The target, an addiction module antidote protein from Gammaproteobacteria: MGKTAEFKTSDYLQSEQDRAEYLKVALESNDDKLILLAMREIIDSMGGMSQLSQDTGLARESLYRTLSKKGNPRFDTLIKLLDYIGLEIDFIPKHKKAV

The starting binder, a nanobody numbered sequentially along its chain: QVQLVESGGGLVQAGGSLRLSCAASGFTLSDASTWWYRQAPGKEREWVAAIGLISGETWYADSVKGRFTISRDNAKNTVYLQMNSLKPEDTAVYYCNVILPRRGGGVQNYWGQGTQVTVSA

A model of the two together, with the target as the first chain:
Amino acid sequence: MGKTAEFKTSDYLQSEQDRAEYLKVALESNDDKLILLAMREIIDSMGGMSQLSQDTGLARESLYRTLSKKGNPRFDTLIKLLDYIGLEIDFIPKHKKAV
Amino acid sequence: QVQLVESGGGLVQAGGSLRLSCAASGFTLSDASTWWYRQAPGKEREWVAAIGLISGETWYADSVKGRFTISRDNAKNTVYLQMNSLKPEDTAVYYCNVILPRRGGGVQNYWGQGTQVTVSA
């Protein structure tokens, strides 16, 4: 019995605020793969790929490929996934550069 | 108290190997993703590798793929980074990082102190 049903995972990524902050940390990596990993872990905390497929109508095999190490999601897929986890894209200007 | 302690750094010749450790206390490592970063002098910190919290799936930056292996020993509450075929450009301070839930909402970032890796030509 490796991982138990103690639900440390359920405490970890259950609120939309926690998910947003988790993705913010992933974005600081400047690596697209880390964002995919972070999204994969949020999905896993919510019932996994099977539940995601059922709720979104996206094919399960496509979702595994999209959120894999080799994934490169289409923008519309990314938007659907963000919506599913309770998030939306907001654009925040970078700091004004001193010149 | 949450604490991360990196160890295993040192000086090694190009082509050599090192194994870094990130020992955790105050929480169970299998309840969080562990991420390895590195920072060379004068450069921005860059992500190197990660091990996922639920699946234990491992992920790598392209610059280290095939040479580095991340693993977790839950009995020792420790994550390892096995670094093989080291190159001078791998020279950096290596940090482990976790993100944990905070009481009252949100998340908290925790970093170790870092361990120096120096790869000589």

The target's site is mostly helical. It runs from F7 to Q14, continues through D18 to S45, and includes L67 to K69, mixing aromatic, aliphatic and charged side chains. All structures and outcomes here are computed, and none is measured in an experiment. Each candidate changes the template, the best binder so far. The first template is the starting nanobody, which cannot be placed reliably on the target.

## Candidate 1

Is binding preserved with I99Y+L100M in CDR3?

Result: Yes, the prediction is about the same. Neither version has a dependable placement, so contacts cannot be compared. The template stays.

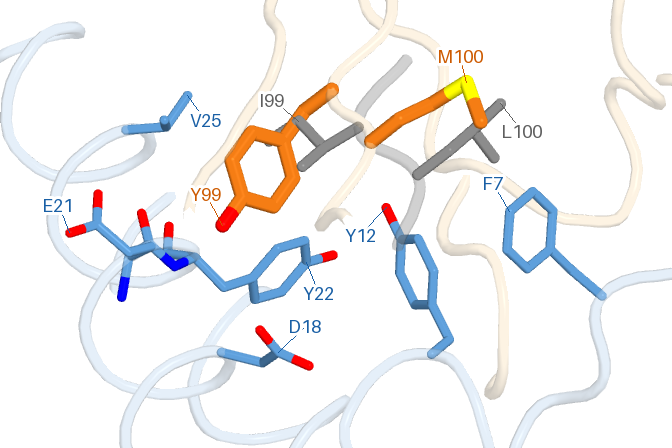
I99Y+L100M near target F7, Y12 and Y22, with old side chains gray, new ones orange and target residues blue. In every panel, a dashed line is a polar contact in that particular model; a bond that most other predictions lack is treated as absent in the text.

## Candidate 2

Is S33N+L53K+I54G, in CDR1 and CDR2, worse at binding than the template?

Result: Yes, it is predicted to be worse and is dropped. CDR2 gives up two hydrophobic side chains, but the placement is too uncertain to show why that might matter.

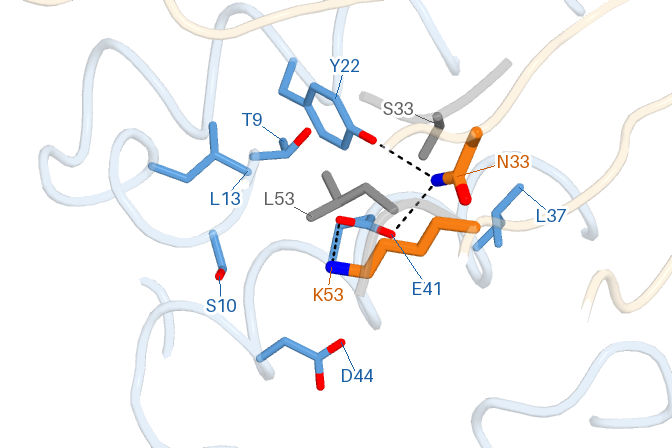
L53K and S33N near target Y22, L37 and E41.

## Candidate 3

Would you expect S33R+G105H+G106Y to loosen the hold?

Result: Yes, the modelled hold loosens. Three small residues in CDR1 and CDR3 become bulky, with no trustworthy contacts to explain the outcome. The template stays.

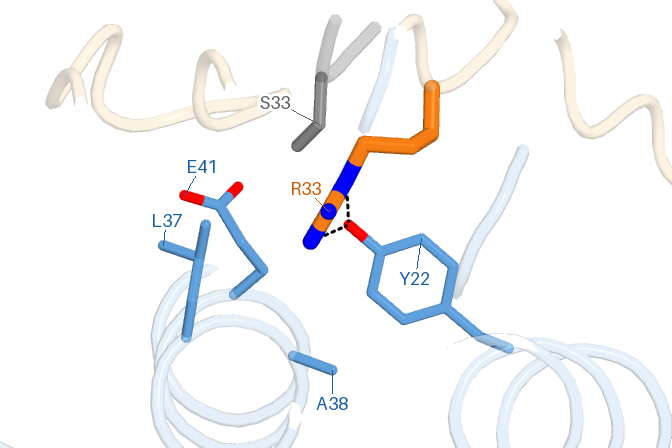
S33R near target Y22, L37 and E41.

## Candidate 4

Does W59M in CDR2 make the binder stick better?

Result: Yes, predicted binding improves greatly. The binder now has a definite position, with M59 against target K33, L37 and K69. Flexible methionine plausibly suits the leucine and the hydrocarbon stems of the lysines, though nothing shows what held the tryptophan version back. This becomes the template.

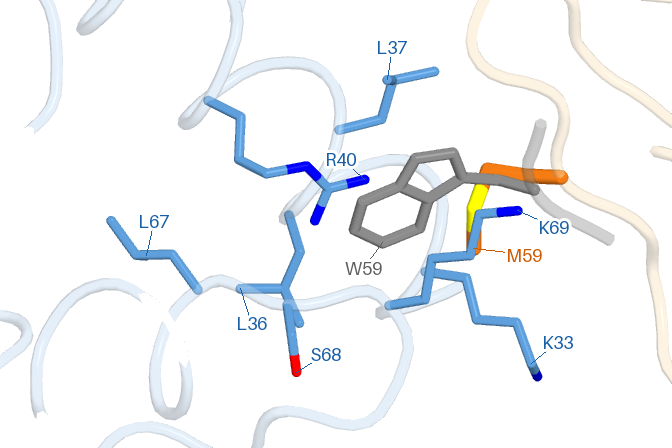
W59M near target K33, L37 and K69.

## Candidate 5

Does binding survive L53I+G105K+G106N?

Result: No, predicted binding falls sharply. In the template, L53 rests against target E41 and hydrogen-bonds to it through the backbone. In CDR3, G106 makes a backbone hydrogen bond to target D18, which G105 only grazes. The candidate loses its defined placement altogether, so no single change can be blamed. It is dropped.

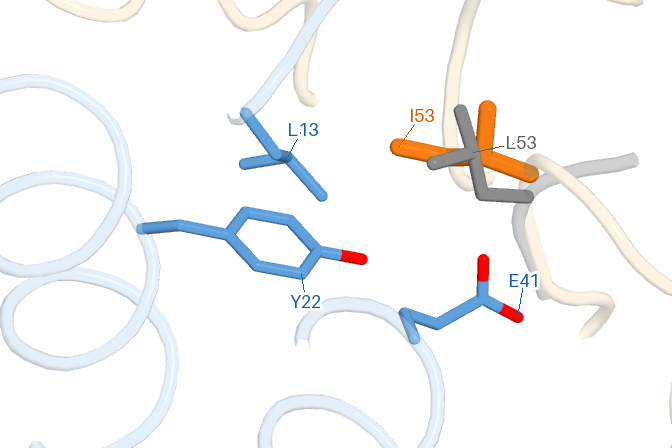
L53I near target L13, Y22 and E41.

## Candidate 6

Does S33D+M59W+P101T bind worse than the template?

Result: No, it is predicted to bind better and becomes the template. The binder shifts, and the restored W59 adds target L36 and S68 to methionine's contacts, so tryptophan can fit here. T101 in CDR3 keeps proline's contacts with target Y12 and L13 and adds D18.

In CDR1, S33 hydrogen-bonds to target Y22 and E41, whereas D33 bonds to Y12 and Y22 and lies near the negative E41, normally a liability. The binder's I54 gains a backbone bond to E41. The credit belongs to the changes as a set.

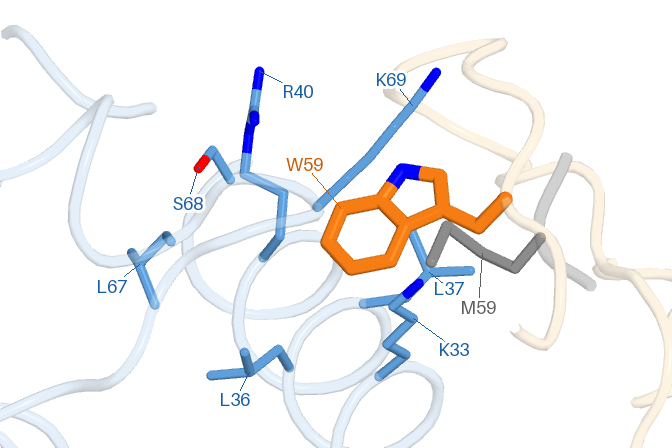
M59W near target K33, L36, L37, S68 and K69.

## Candidate 7

Will L53V in CDR2 loosen the hold?

Result: Yes, the computed hold weakens. Valine keeps the backbone bond to target E41 but touches T9 instead of Y12, and the binder's D33 loses its bond to Y12. Leucine's reach and shape seem to matter beyond being hydrophobic. The template keeps L53.

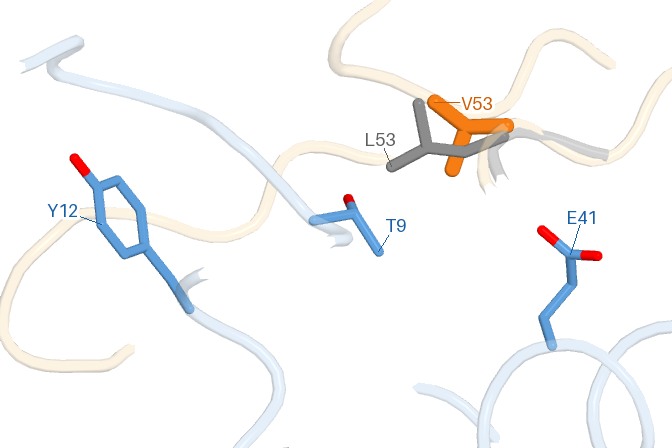
L53V near target T9, Y12 and E41.

## Candidate 8

Does G52A+L100D improve binding?

Result: Yes, predicted binding improves, and both changes enter the template. In CDR2, G52 hardly reaches target E41, while alanine's methyl sits against both L37 and E41, perhaps filling a small gap. In CDR3, L100 touches target F7, but D100 has no consistent partner.

The binder's I54 now meets F7, and T101 gains a backbone-to-backbone hydrogen bond with target L13, while several contacts with Y12 disappear. Neither change is tested alone.

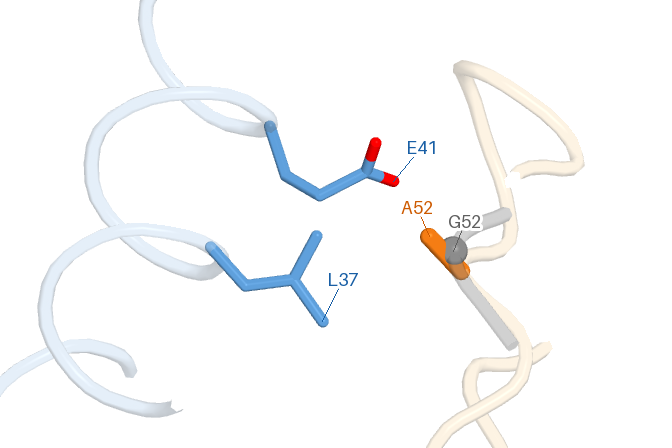
G52A near target L37 and E41.

## Candidate 9

Is binding preserved with I54D+E57S+W59L, all in CDR2?

Result: No, the predicted loss is large. I54 nestles among target F7, T9, E41, D44 and S45, whereas D54 just brings a negative charge near E41. S57 cannot replace glutamate's salt bridge to target R40, and L59 misses L36 and S68. Each could contribute, and the template stays.

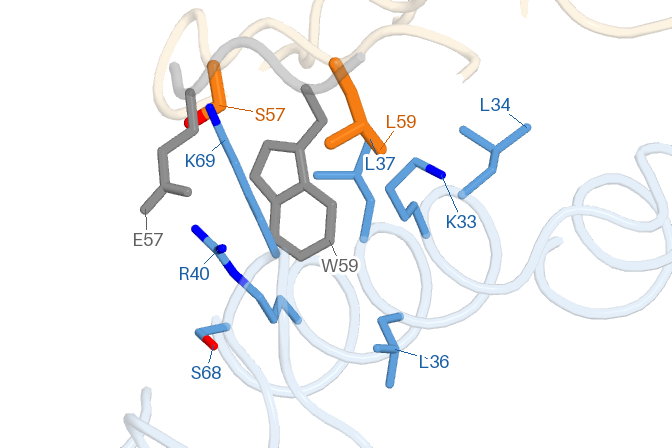
W59L and E57S near target L36, L37, R40 and S68.

## Candidate 10

Is I54K worse at binding than the template?

Result: Yes, it is worse in the prediction and is dropped. Lysine might seem suited to target E41 and D44, yet it forms no salt bridge with either. It lies against Y12, giving up isoleucine's contacts and backbone bond to E41. This spot appears to reward fit over opposite charge.

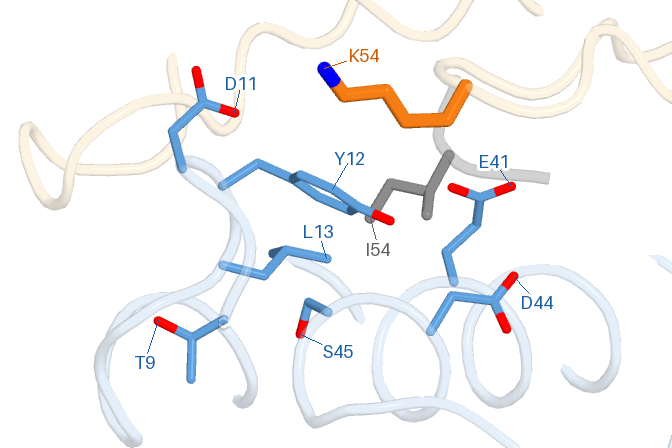
I54K near target Y12, E41 and D44.

## Candidate 11

Would you expect A52G+T101P to weaken the grip?

Result: Yes, the modelled grip weakens. G52 loses alanine's snug contact with target L37 and E41. P101 keeps threonine's contacts, including the backbone bond to target L13, and adds Y12. That points toward the missing methyl at 52, without isolating it. The template keeps A52 and T101.

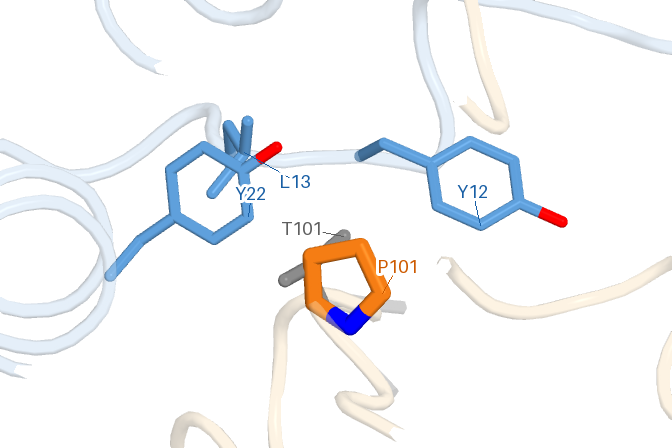
T101P near target Y12, L13 and Y22.

## Candidate 12

Does R102M in CDR3 help the binder stick?

Result: No, predicted binding worsens. Arginine lies against target Y12, and methionine adds F7 and D11, although the binder's R103 loses its packing against D11. Broader contact is not enough, possibly because positive charge suits the surroundings of the acidic D11. The template keeps R102.

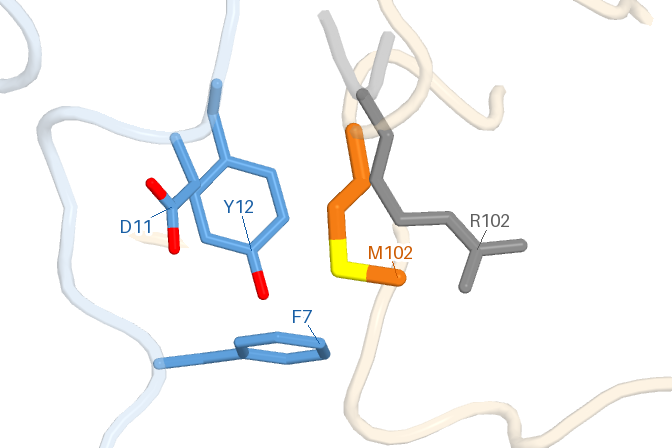
R102M near target F7, D11 and Y12.

## Candidate 13

Does binding hold up with D31F+T101E?

Result: No, computed binding drops steeply. Binder position 31, in CDR1, only brushes target Y12 with either side chain. E101 still touches target Y22 but loses threonine's packing and backbone bond with L13. A long, charged side chain may fit poorly beside that leucine. The pair is dropped.

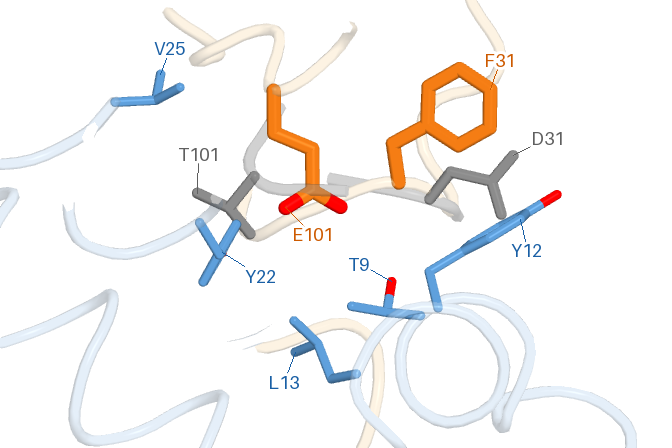
T101E and D31F near target Y12, L13 and Y22, with the old binder laid onto the new pose.

## Candidate 14

Is L53Y+I99A a weaker binder than the template?

Result: Yes, it is predicted to be much weaker. Y53 keeps leucine's contact with target Y12 and backbone bond to E41 but loses F7. In CDR3, I99 leans on target Y22, which A99 scarcely reaches. Both changes thin the packing against aromatic rings, a likely cost. The template stays.

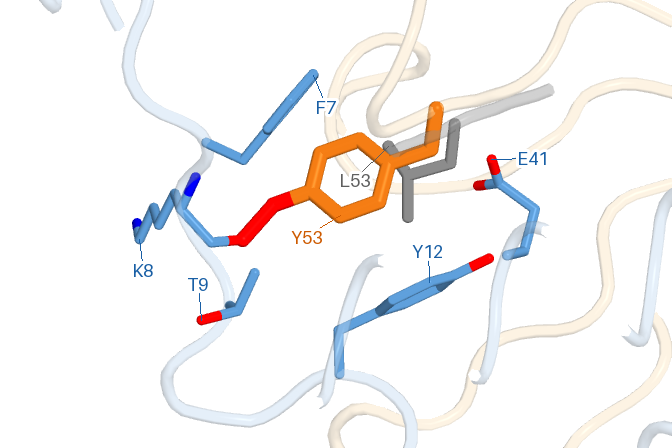
L53Y near target F7, Y12 and E41.

## Candidate 15

Will I54N+V107Y loosen the hold?

Result: Yes, the predicted hold loosens greatly. Polar N54 only skims target T9, E41 and D44, and the backbone bonds from binder positions 53 and 54 to E41 vanish. In CDR3, V107 fits against target D18 and E21, while the larger Y107 merely grazes Y22. Neither change is kept.

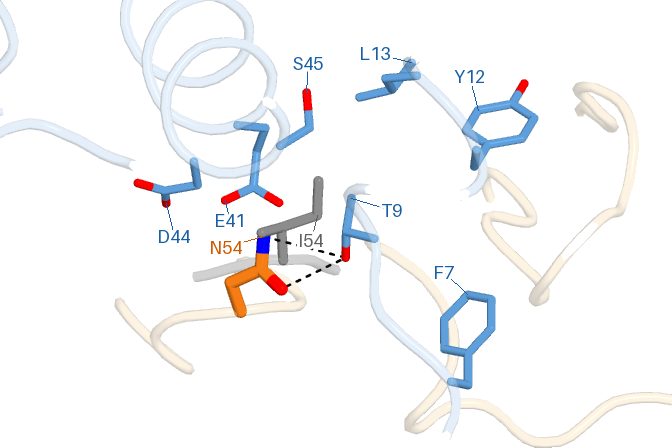
I54N near target T9, E41 and D44.

## Candidate 16

Does I54L+S55T+N97A make the binder stick better?

Result: No, modelled binding is far worse. L54 keeps target D44 and S45 and adds Y12, but loses F7, T9 and E41. T55 loses serine's hydrogen bonds to E41. Position 97 in CDR3 has no lasting target contact either way. Even conservative swaps seem to unsettle CDR2, and the template stays.

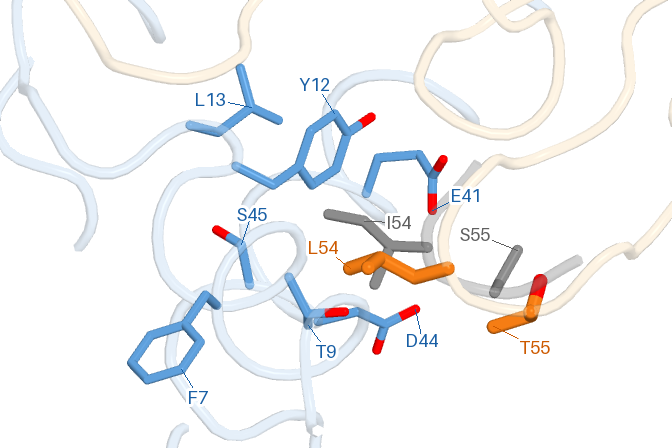
I54L and S55T near target F7, E41 and D44.

## Candidate 17

Is binding preserved with I54T+R102D?

Result: No, it is predicted to be much reduced. T54 keeps the backbone bond to target E41 and adds hydrogen bonds to E41 and D44, but loses F7, T9 and S45. D102 gives up arginine's contact with target Y12 and puts negative charge near D11. The new bonds apparently cannot offset these costs, and the candidate is dropped.

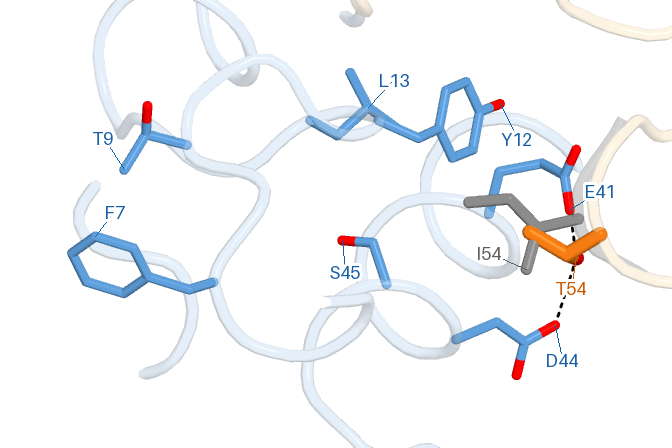
I54T near target F7, T9, E41 and D44.

## What this target wants

The best design is candidate 8, which carries S33D+G52A+L100D+P101T relative to the start. It has a confidently modelled interface and is predicted to bind far better than the starting nanobody.

Its sequence: QVQLVESGGGLVQAGGSLRLSCAASGFTLSDADTWWYRQAPGKEREWVAAIALISGETWYADSVKGRFTISRDNAKNTVYLQMNSLKPEDTAVYYCNVIDTRRGGGVQNYWGQGTQVTVSA

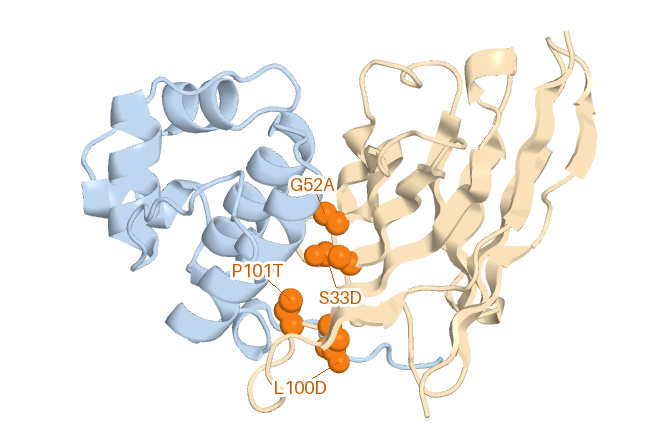
The final complex, with the target pale blue, the binder pale orange and side chains that differ from the start as orange spheres.

The predictions favor a CDR2 fitted closely around target E41: small A52, hydrophobic L53 and I54 reaching F7, and S55 supplying hydrogen bonds. Binder E57 pairs with target R40, and a large hydrophobic residue at 59 covers K33, L37 and K69.

Target Y22 is met by binder D33, W35, I99 and T101, a mix of hydrogen bonding and packing. CDR3 also bonds backbone to backbone with target L13 and D11, with positive R102 retained and compact V107 against D18 and E21. From the framework, Y37, W47 and D62 meet the target between S29 and L34, though these positions, like W35, are untested.

The predictions argue most directly against shortening L53, putting lysine at 54 or swapping R102 for methionine. Combined changes also caution against other replacements at 53 and 54, acidic residues at 101 or 102, and shrinking 52 or 99. Although this site is rich in acids, the predictions favor close fit and intact backbone bonds over simply adding polar or positive side chains.